# Designing a minibinder against lumazine synthase

The target is 6,7-dimethyl-8-ribityllumazine synthase from a Marinimicrobia bacterium.

Target sequence: MKIAIVISEFNNDISQNLLNGAFLRFKNNFLKNEKIKFEYEKDYYGRGDTSLTIFRVPGAFEIPAAVSQILKNNSIYDAIVTLGCVIKGKTAHFEFISNSVTNSISQISIHKKTNIPIILGVLTTFDYEQALKRSNPKDKDKGGEVMQAAVDTIKTFNKIKK

Starting binder sequence: SNIDYYLALPPVKNGVGEMDLVVTENGKETEAVMKADANAIATLYLDGKKVTSEADRQLFLRWVREVPKSDPQAAEHMKDHVKVLSDNFGDV

Backbone model:
Amino acid sequence: MKIAIVISEFNNDISQNLLNGAFLRFKNNFLKNEKIKFEYEKDYYGRGDTSLTIFRVPGAFEIPAAVSQILKNNSIYDAIVTLGCVIKGKTAHFEFISNSVTNSISQISIHKKTNIPIILGVLTTFDYEQALKRSNPKDKDKGGEVMQAAVDTIKTFNKIKK
Amino acid sequence: SNIDYYLALPPVKNGVGEMDLVVTENGKETEAVMKADANAIATLYLDGKKVTSEADRQLFLRWVREVPKSDPQAAEHMKDHVKVLSDNFGDV
């Protein structure tokens, strides 16, 4: 099982929560070694044919392009998970970024050449407190939720290909 | 003997880096950690204890050489970390 994460660095404490939750869910499914611990700065966790690779971009807007680059240059991944956070400001910028990211990821996911799950994990919230609750691994655990969705969707795609 | 392992890496940045490697060999699991400071000076740890003996250093370096031989993805991700080790201890 090889999973790539594309994560945006903007809203860094939210990004840390999202990545931590996603890591813990990946570990509990595939890396049952108690000595392996989460650290935000780590880009790779691996054992044989099981790995979690983290690609980082500055903001949520860069996520779809990074996903496209992975698909163009790599065939090793069983799924791609996207993680990020866009918090509403006082301008239309929030709506442009949120719509652009969501629509682009959706279009990549359904493209005829995309053969693996592409999971949307970009939070779009009205304020920071909502983002904290939704990203917290001990609360709504959005990062863990989308990692589990990647695992489950891989299984569904395998059933379809039969 | 066969080696089972887990590998976790931050990138090497300006000589600063870390490699966290958990090796299972002959039923014994050991956490091997390399930490490199801003001068790219590497310190090695086995199960959280600083490596001070040549025997333990050679054990660490043997694992670094052997673990990625059958895993090209691990070998690629370790490339810069292996260079830090070679610069500090030679012949990795």

Every structure and outcome described here is a computational prediction, and none comes from an experiment.

## The first strand and its neighbours

The first design combines L7N and D47I, and the modelled interface deteriorates. In the starting binder, our baseline, Leu7 on the first strand rests against the target's Tyr44 and makes a backbone hydrogen bond with its Gly46. The binder's Asp47, in a loop, forms a salt bridge with the target's Lys35. The mutations remove a hydrophobic side chain and a charge together, and the binder can no longer be placed reliably. Either could be responsible.

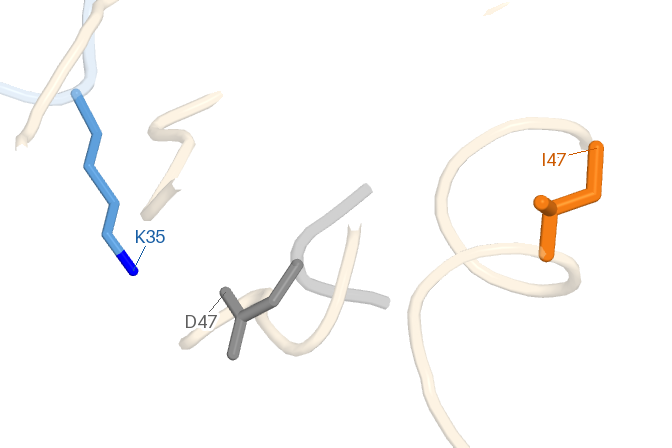
D47I near the target's Lys35, overlaid on the earlier pose, with the old side chain in gray, the new one in orange and target residues in blue. Here and below, any dashes link polar atoms that lie close in one sampled model; a bond that most other predictions lack is treated as absent in the text.

L9Y, further along the strand, is predicted to impair binding. The binder's Leu9 pairs its backbone with the target's Asp43 and Tyr44. With tyrosine there, no dependable binding arrangement emerges. The larger ring may be hard to fit where the backbones meet.

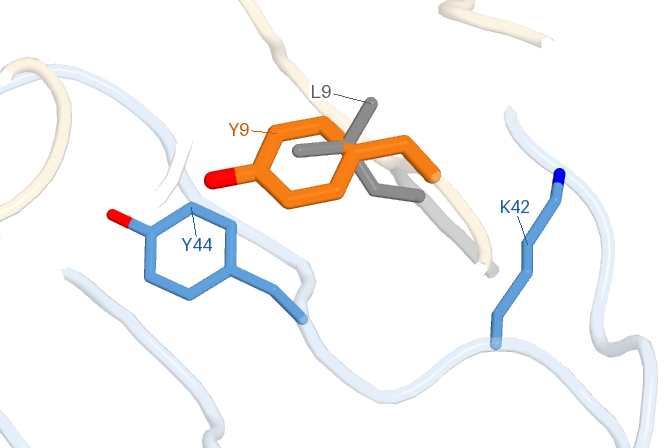
L9Y beside the target's Lys42 and Tyr44.

With D47E, predicted affinity is essentially unchanged. Glutamate keeps the salt bridge to the target's Lys35, suggesting that this loop can accommodate either length of acidic side chain. Elsewhere, the binder's Tyr6 gains a hydrogen bond to the backbone of target Lys32, and its His77 touches target Thr53, with no net benefit. Asp47 stays.

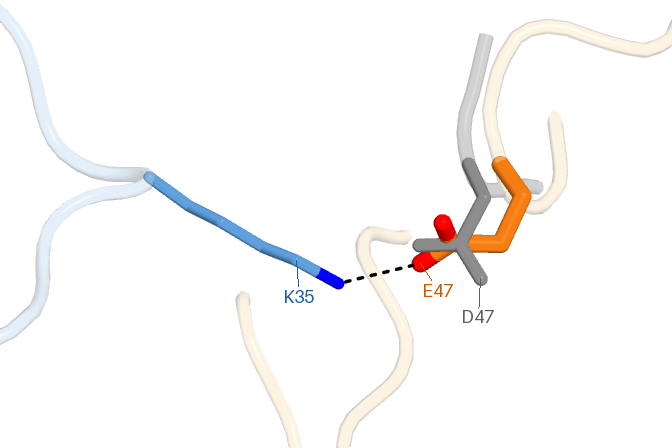
D47E and the target's Lys35.

Pairing A8V with D20N lowers predicted affinity. In the baseline, the binder's Ala8 nestles against the target's Lys42 and Tyr45, while Asp20 on its second strand forms a salt bridge with that same lysine. The new design has no trustworthy pose. Valine could crowd the site, and asparagine gives up the charge, but their effects cannot be separated.

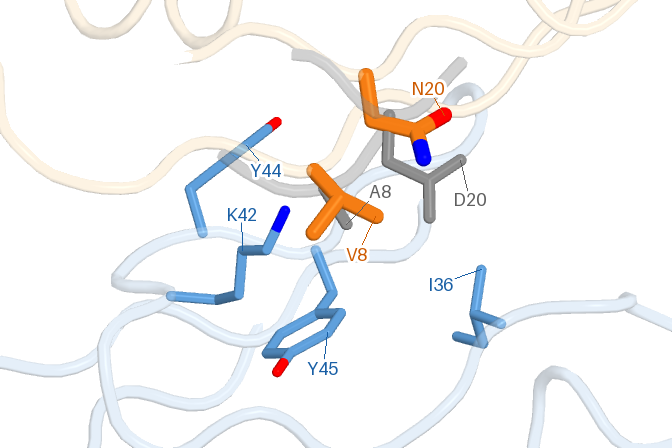
A8V and D20N with the target's Ile36, Lys42, Tyr44 and Tyr45.

## Binder positions 6 and 73

The next design introduces Y6E and Q73E, and the modelled interface improves greatly. The binder's Tyr6 lay against the target's Leu31, Ile36 and Arg47, hydrogen bonding to the arginine. Glu6 still touches Leu31 and Arg47, but now reaches Asn33 and hydrogen bonds to the target's loop backbone at Lys32 and Asn33.

On the binder's second helix, Gln73 made hydrogen bonds to the target's Lys2, Ser51 and Thr53. Glu73 forms a salt bridge with Lys2, keeps the Ser51 bond and stays against Tyr44 and Ile76. The binder's Tyr5 also picks up contacts with target Arg47 and Gly48. Both carboxylates find plausible partners, so neither gets sole credit. This design becomes the baseline.

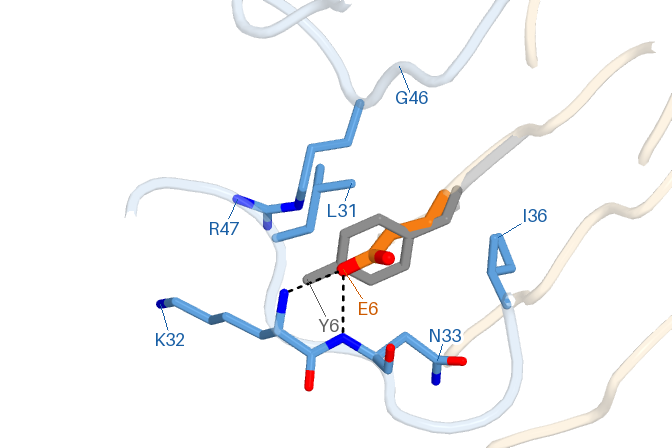
Y6E among the target's Leu31, Lys32, Asn33, Ile36 and Arg47.

Predicted affinity falls sharply with E73I. Isoleucine still touches the target's Lys2, Tyr44 and Ile76, but can form neither the salt bridge nor the hydrogen bond to Ser51. As the only mutation here, it suggests that nonpolar contact cannot replace those polar interactions.

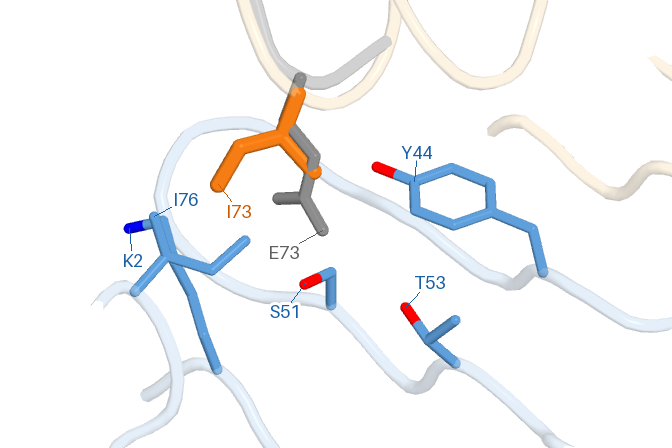
E73I with the target's Lys2, Tyr44, Ser51 and Ile76.

Together, E29R and E73F are predicted to impair binding severely. Glu29, on the binder's third strand, had a hydrogen bond to the target's Asn33 and a salt bridge to its Lys35, whereas arginine only grazes Asn33. Phe73 covers the glutamate's old site without making its polar bonds. The binder's Asp47 also loses its bridge to Lys35, and its Tyr5 loses contact with target Arg47 and Gly48. Both mutations remove an acid facing a lysine, so both may contribute.

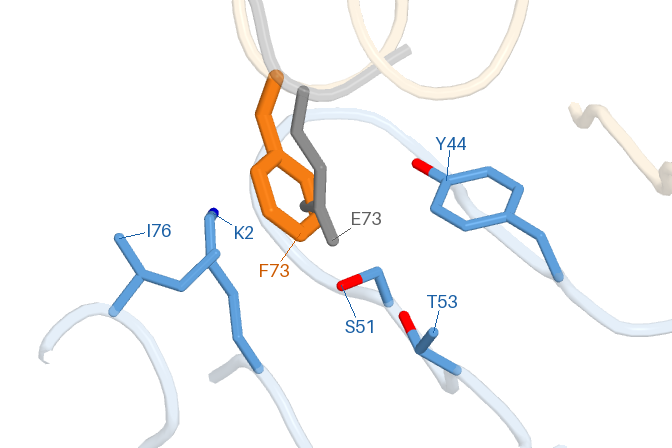
E73F with the target's Lys2, Tyr44, Ser51 and Ile76.

The modelled interface deteriorates when E31Q is combined with E73Y. On the binder's third strand, Gln31 keeps the glutamate's contact with target Lys35 and adds a hydrogen bond to its backbone. Tyr73 trades the Lys2 salt bridge and Ser51 bond for hydrogen bonds to the target's Thr53 and Tyr77. The binder's Asp71 now pairs with Lys2, and its Tyr5 rests on target Gly48. These gains may not make up for losing the acid at 73, though E31Q could also carry a cost.

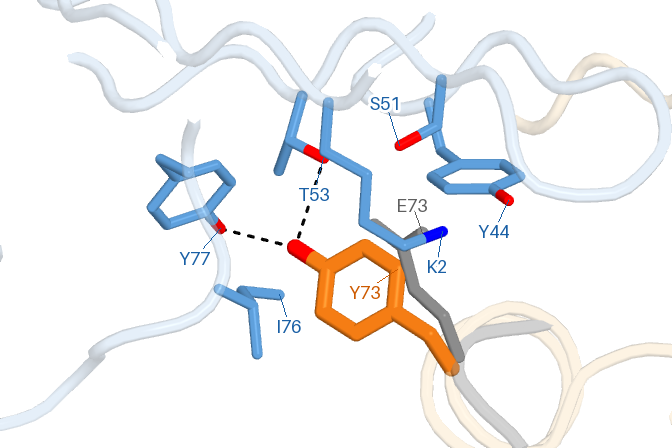
E73Y with the target's Lys2, Tyr44, Thr53, Ile76 and Tyr77.

## The strand's end, the helices and a loop

P10A raises predicted affinity. Pro10, at the end of the binder's first strand, touched the target's Lys42, and alanine touches both Glu41 and Lys42. The binder's His77 gains contact with target Thr53, while its Tyr5 loses the hydrogen bond to target Gly48. These small shifts do not clearly explain the gain, although removing proline's ring may let the strand settle more comfortably. Ala10 joins the baseline.

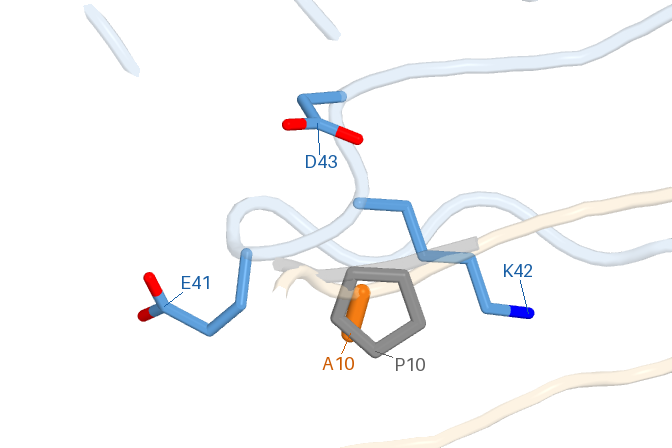
P10A beside the target's Glu41, Lys42 and Asp43.

With H77E, the modelled interface deteriorates badly. His77, a turn along the binder's helix from Glu73, had been lying against the target's Tyr44 and Thr53. With glutamate, the position of the binder becomes uncertain. A ring probably suits this surface better than a carboxylate, which has no evident charged partner here.

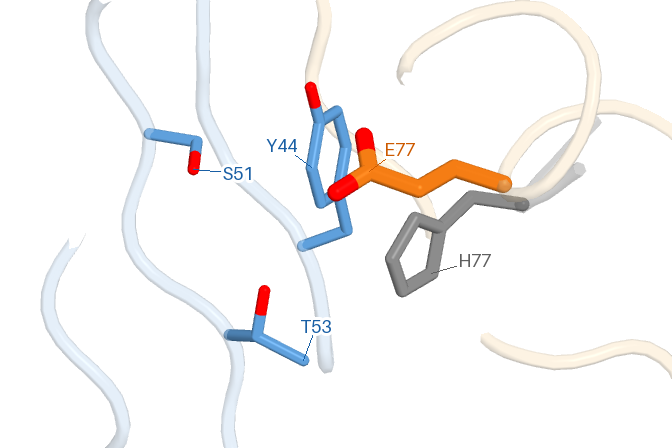
H77E overlaid on the earlier pose, with the target's Tyr44, Ser51 and Thr53.

E73D leaves predicted affinity about where it was. The shorter acid preserves the salt bridge with the target's Lys2, the hydrogen bond to Ser51 and the contacts with Tyr44 and Ile76. The binder's Tyr5 also regains its bond to target Gly48. Charge appears to matter more than length at 73, and the baseline keeps glutamate.

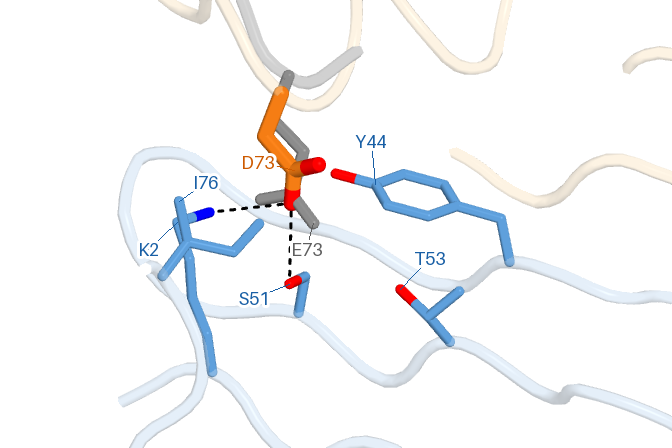
E73D with the target's Lys2, Tyr44, Ser51 and Ile76.

The combination of V16K and P68M is predicted to improve binding. Position 16 is in a binder loop and position 68 in its first helix, and neither makes lasting contact with the target before or after. The Tyr5 bond to target Gly48 returns, but it also did so with E73D, to no advantage. The contacts therefore leave this gain unexplained, and an effect on the binder's own fold is only a possibility. Both mutations are carried forward.

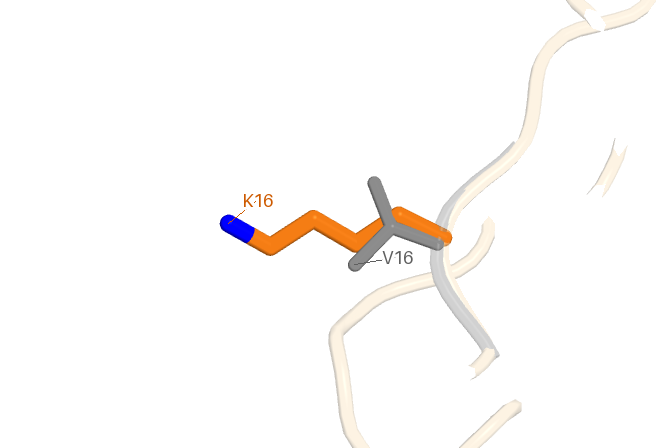
V16K, with no target residue near enough to be drawn.

## Around the target's Tyr44

A10P with E73F brings a large decrease in predicted affinity. The restored proline touches the target's Glu41 as well as Lys42. Phe73 spreads across the target's Lys2, Tyr44, Ser51, Ile76 and Tyr77, but the salt bridge and Ser51 hydrogen bond are gone. The binder's His77 gains a hydrogen bond to target Thr53, and its Tyr5 loses the one to Gly48. Earlier single mutations favoured both alanine at 10 and an acid at 73, so each change probably costs something.

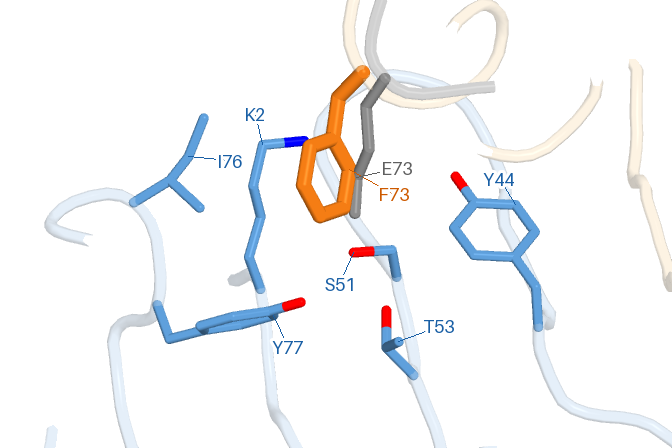
E73F with the target's Lys2, Tyr44, Ser51, Ile76 and Tyr77.

A design carrying L7T and E31Y is predicted to impair binding. Like leucine, Thr7 touches the target's Tyr44 and keeps the backbone bond to Gly46, while Tyr31 stays against target Lys35. The binder even gains a salt bridge from Glu18 to target Lys42 and a contact from Ala74 to Tyr44. The contacts offer no clear explanation, though threonine has less hydrophobic surface than leucine and tyrosine lacks glutamate's charge.

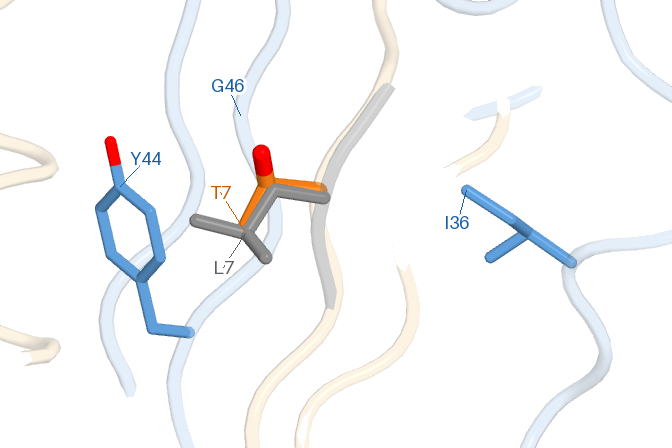
L7T with the target's Ile36, Tyr44 and Gly46.

Predicted affinity drops steeply with A8Q and E73R. Gln8 keeps alanine's contacts with the target's Ile36, Lys42 and Tyr45 and adds a hydrogen bond to Lys42. Arg73 retains only the contact with target Ile76, plausibly because Lys2 repels it. The binder's Glu6 gains a salt bridge with target Arg47, and its Tyr5 loses the Gly48 bond. The charge reversal is the likelier cause, although the glutamine is not tested alone.

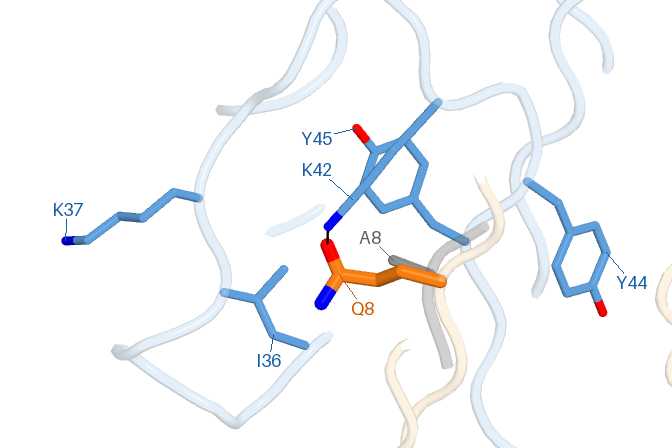
A8Q with the target's Ile36, Lys42, Tyr44 and Tyr45.

L7W makes the modelled interface deteriorate markedly. Tryptophan keeps the backbone bond to the target's Gly46, hydrogen bonds to Tyr44 and extends its contact to Arg47. The binder's Glu6 again pairs with Arg47, but Tyr5 loses its bond to target Gly48 and His77 leaves target Thr53. The bulky ring may disturb the surrounding fit, since the extra contact brings no reward. Leu7 stays.

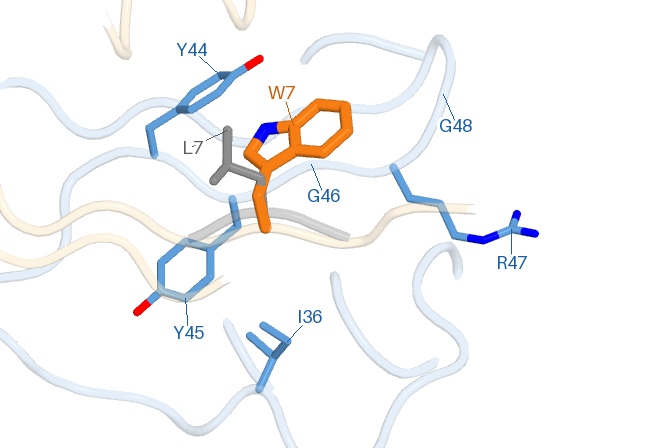
L7W with the target's Tyr44, Gly46, Arg47 and Gly48.

## What this target wants

The best design carries Y6E, P10A, V16K, P68M and Q73E. Its interface is modelled with confidence, and its predicted binding is far better than that of the starting binder.

Final binder sequence: SNIDYELALAPVKNGKGEMDLVVTENGKETEAVMKADANAIATLYLDGKKVTSEADRQLFLRWVREVMKSDPEAAEHMKDHVKVLSDNFGDV

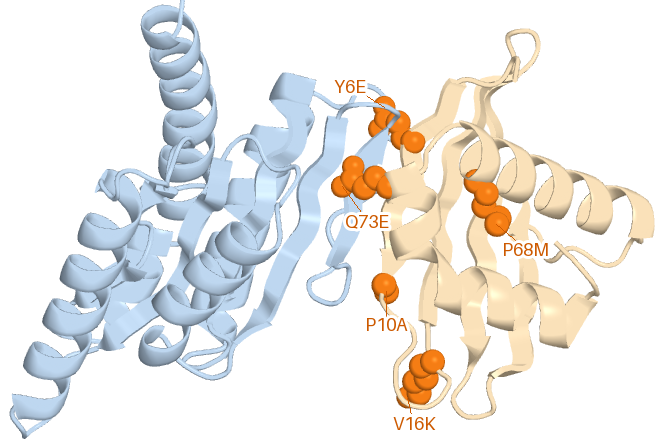
The final complex, with the target in pale blue, the binder in pale orange and side chains that differ from the start as orange spheres.

The predictions favour a binder strand that pairs, through positions 7 and 9, with the target's backbone at Asp43, Tyr44 and Gly46. Leucine suits both positions, and large aromatic replacements fare worse. Alanine is preferred to proline at 10. Ala8 is the safest choice, though its alternatives appear only alongside other mutations. Glu6, which bonds to the target's backbone at Lys32 and Asn33, belongs to the most successful pair of mutations.

On the second helix, the predictions favour glutamate or aspartate at 73, facing the target's Lys2 and Ser51. Designs with hydrophobic, aromatic or positive residues there all lose ground. Position 77 prefers histidine to glutamate against the target's Tyr44 and Thr53.

The best design also keeps Asp20 opposite the target's Lys42, and Glu29, Glu31 and Asp47 around its Lys35. Glutamate serves equally well at 47, and every design that removes one of these acids fares worse, though always with a second mutation. Lys16 and Met68 are favoured as a pair, for reasons the interface does not reveal. Above all, the predictions argue against giving up a well-placed acid or enlarging the strand's leucines for the sake of more contact.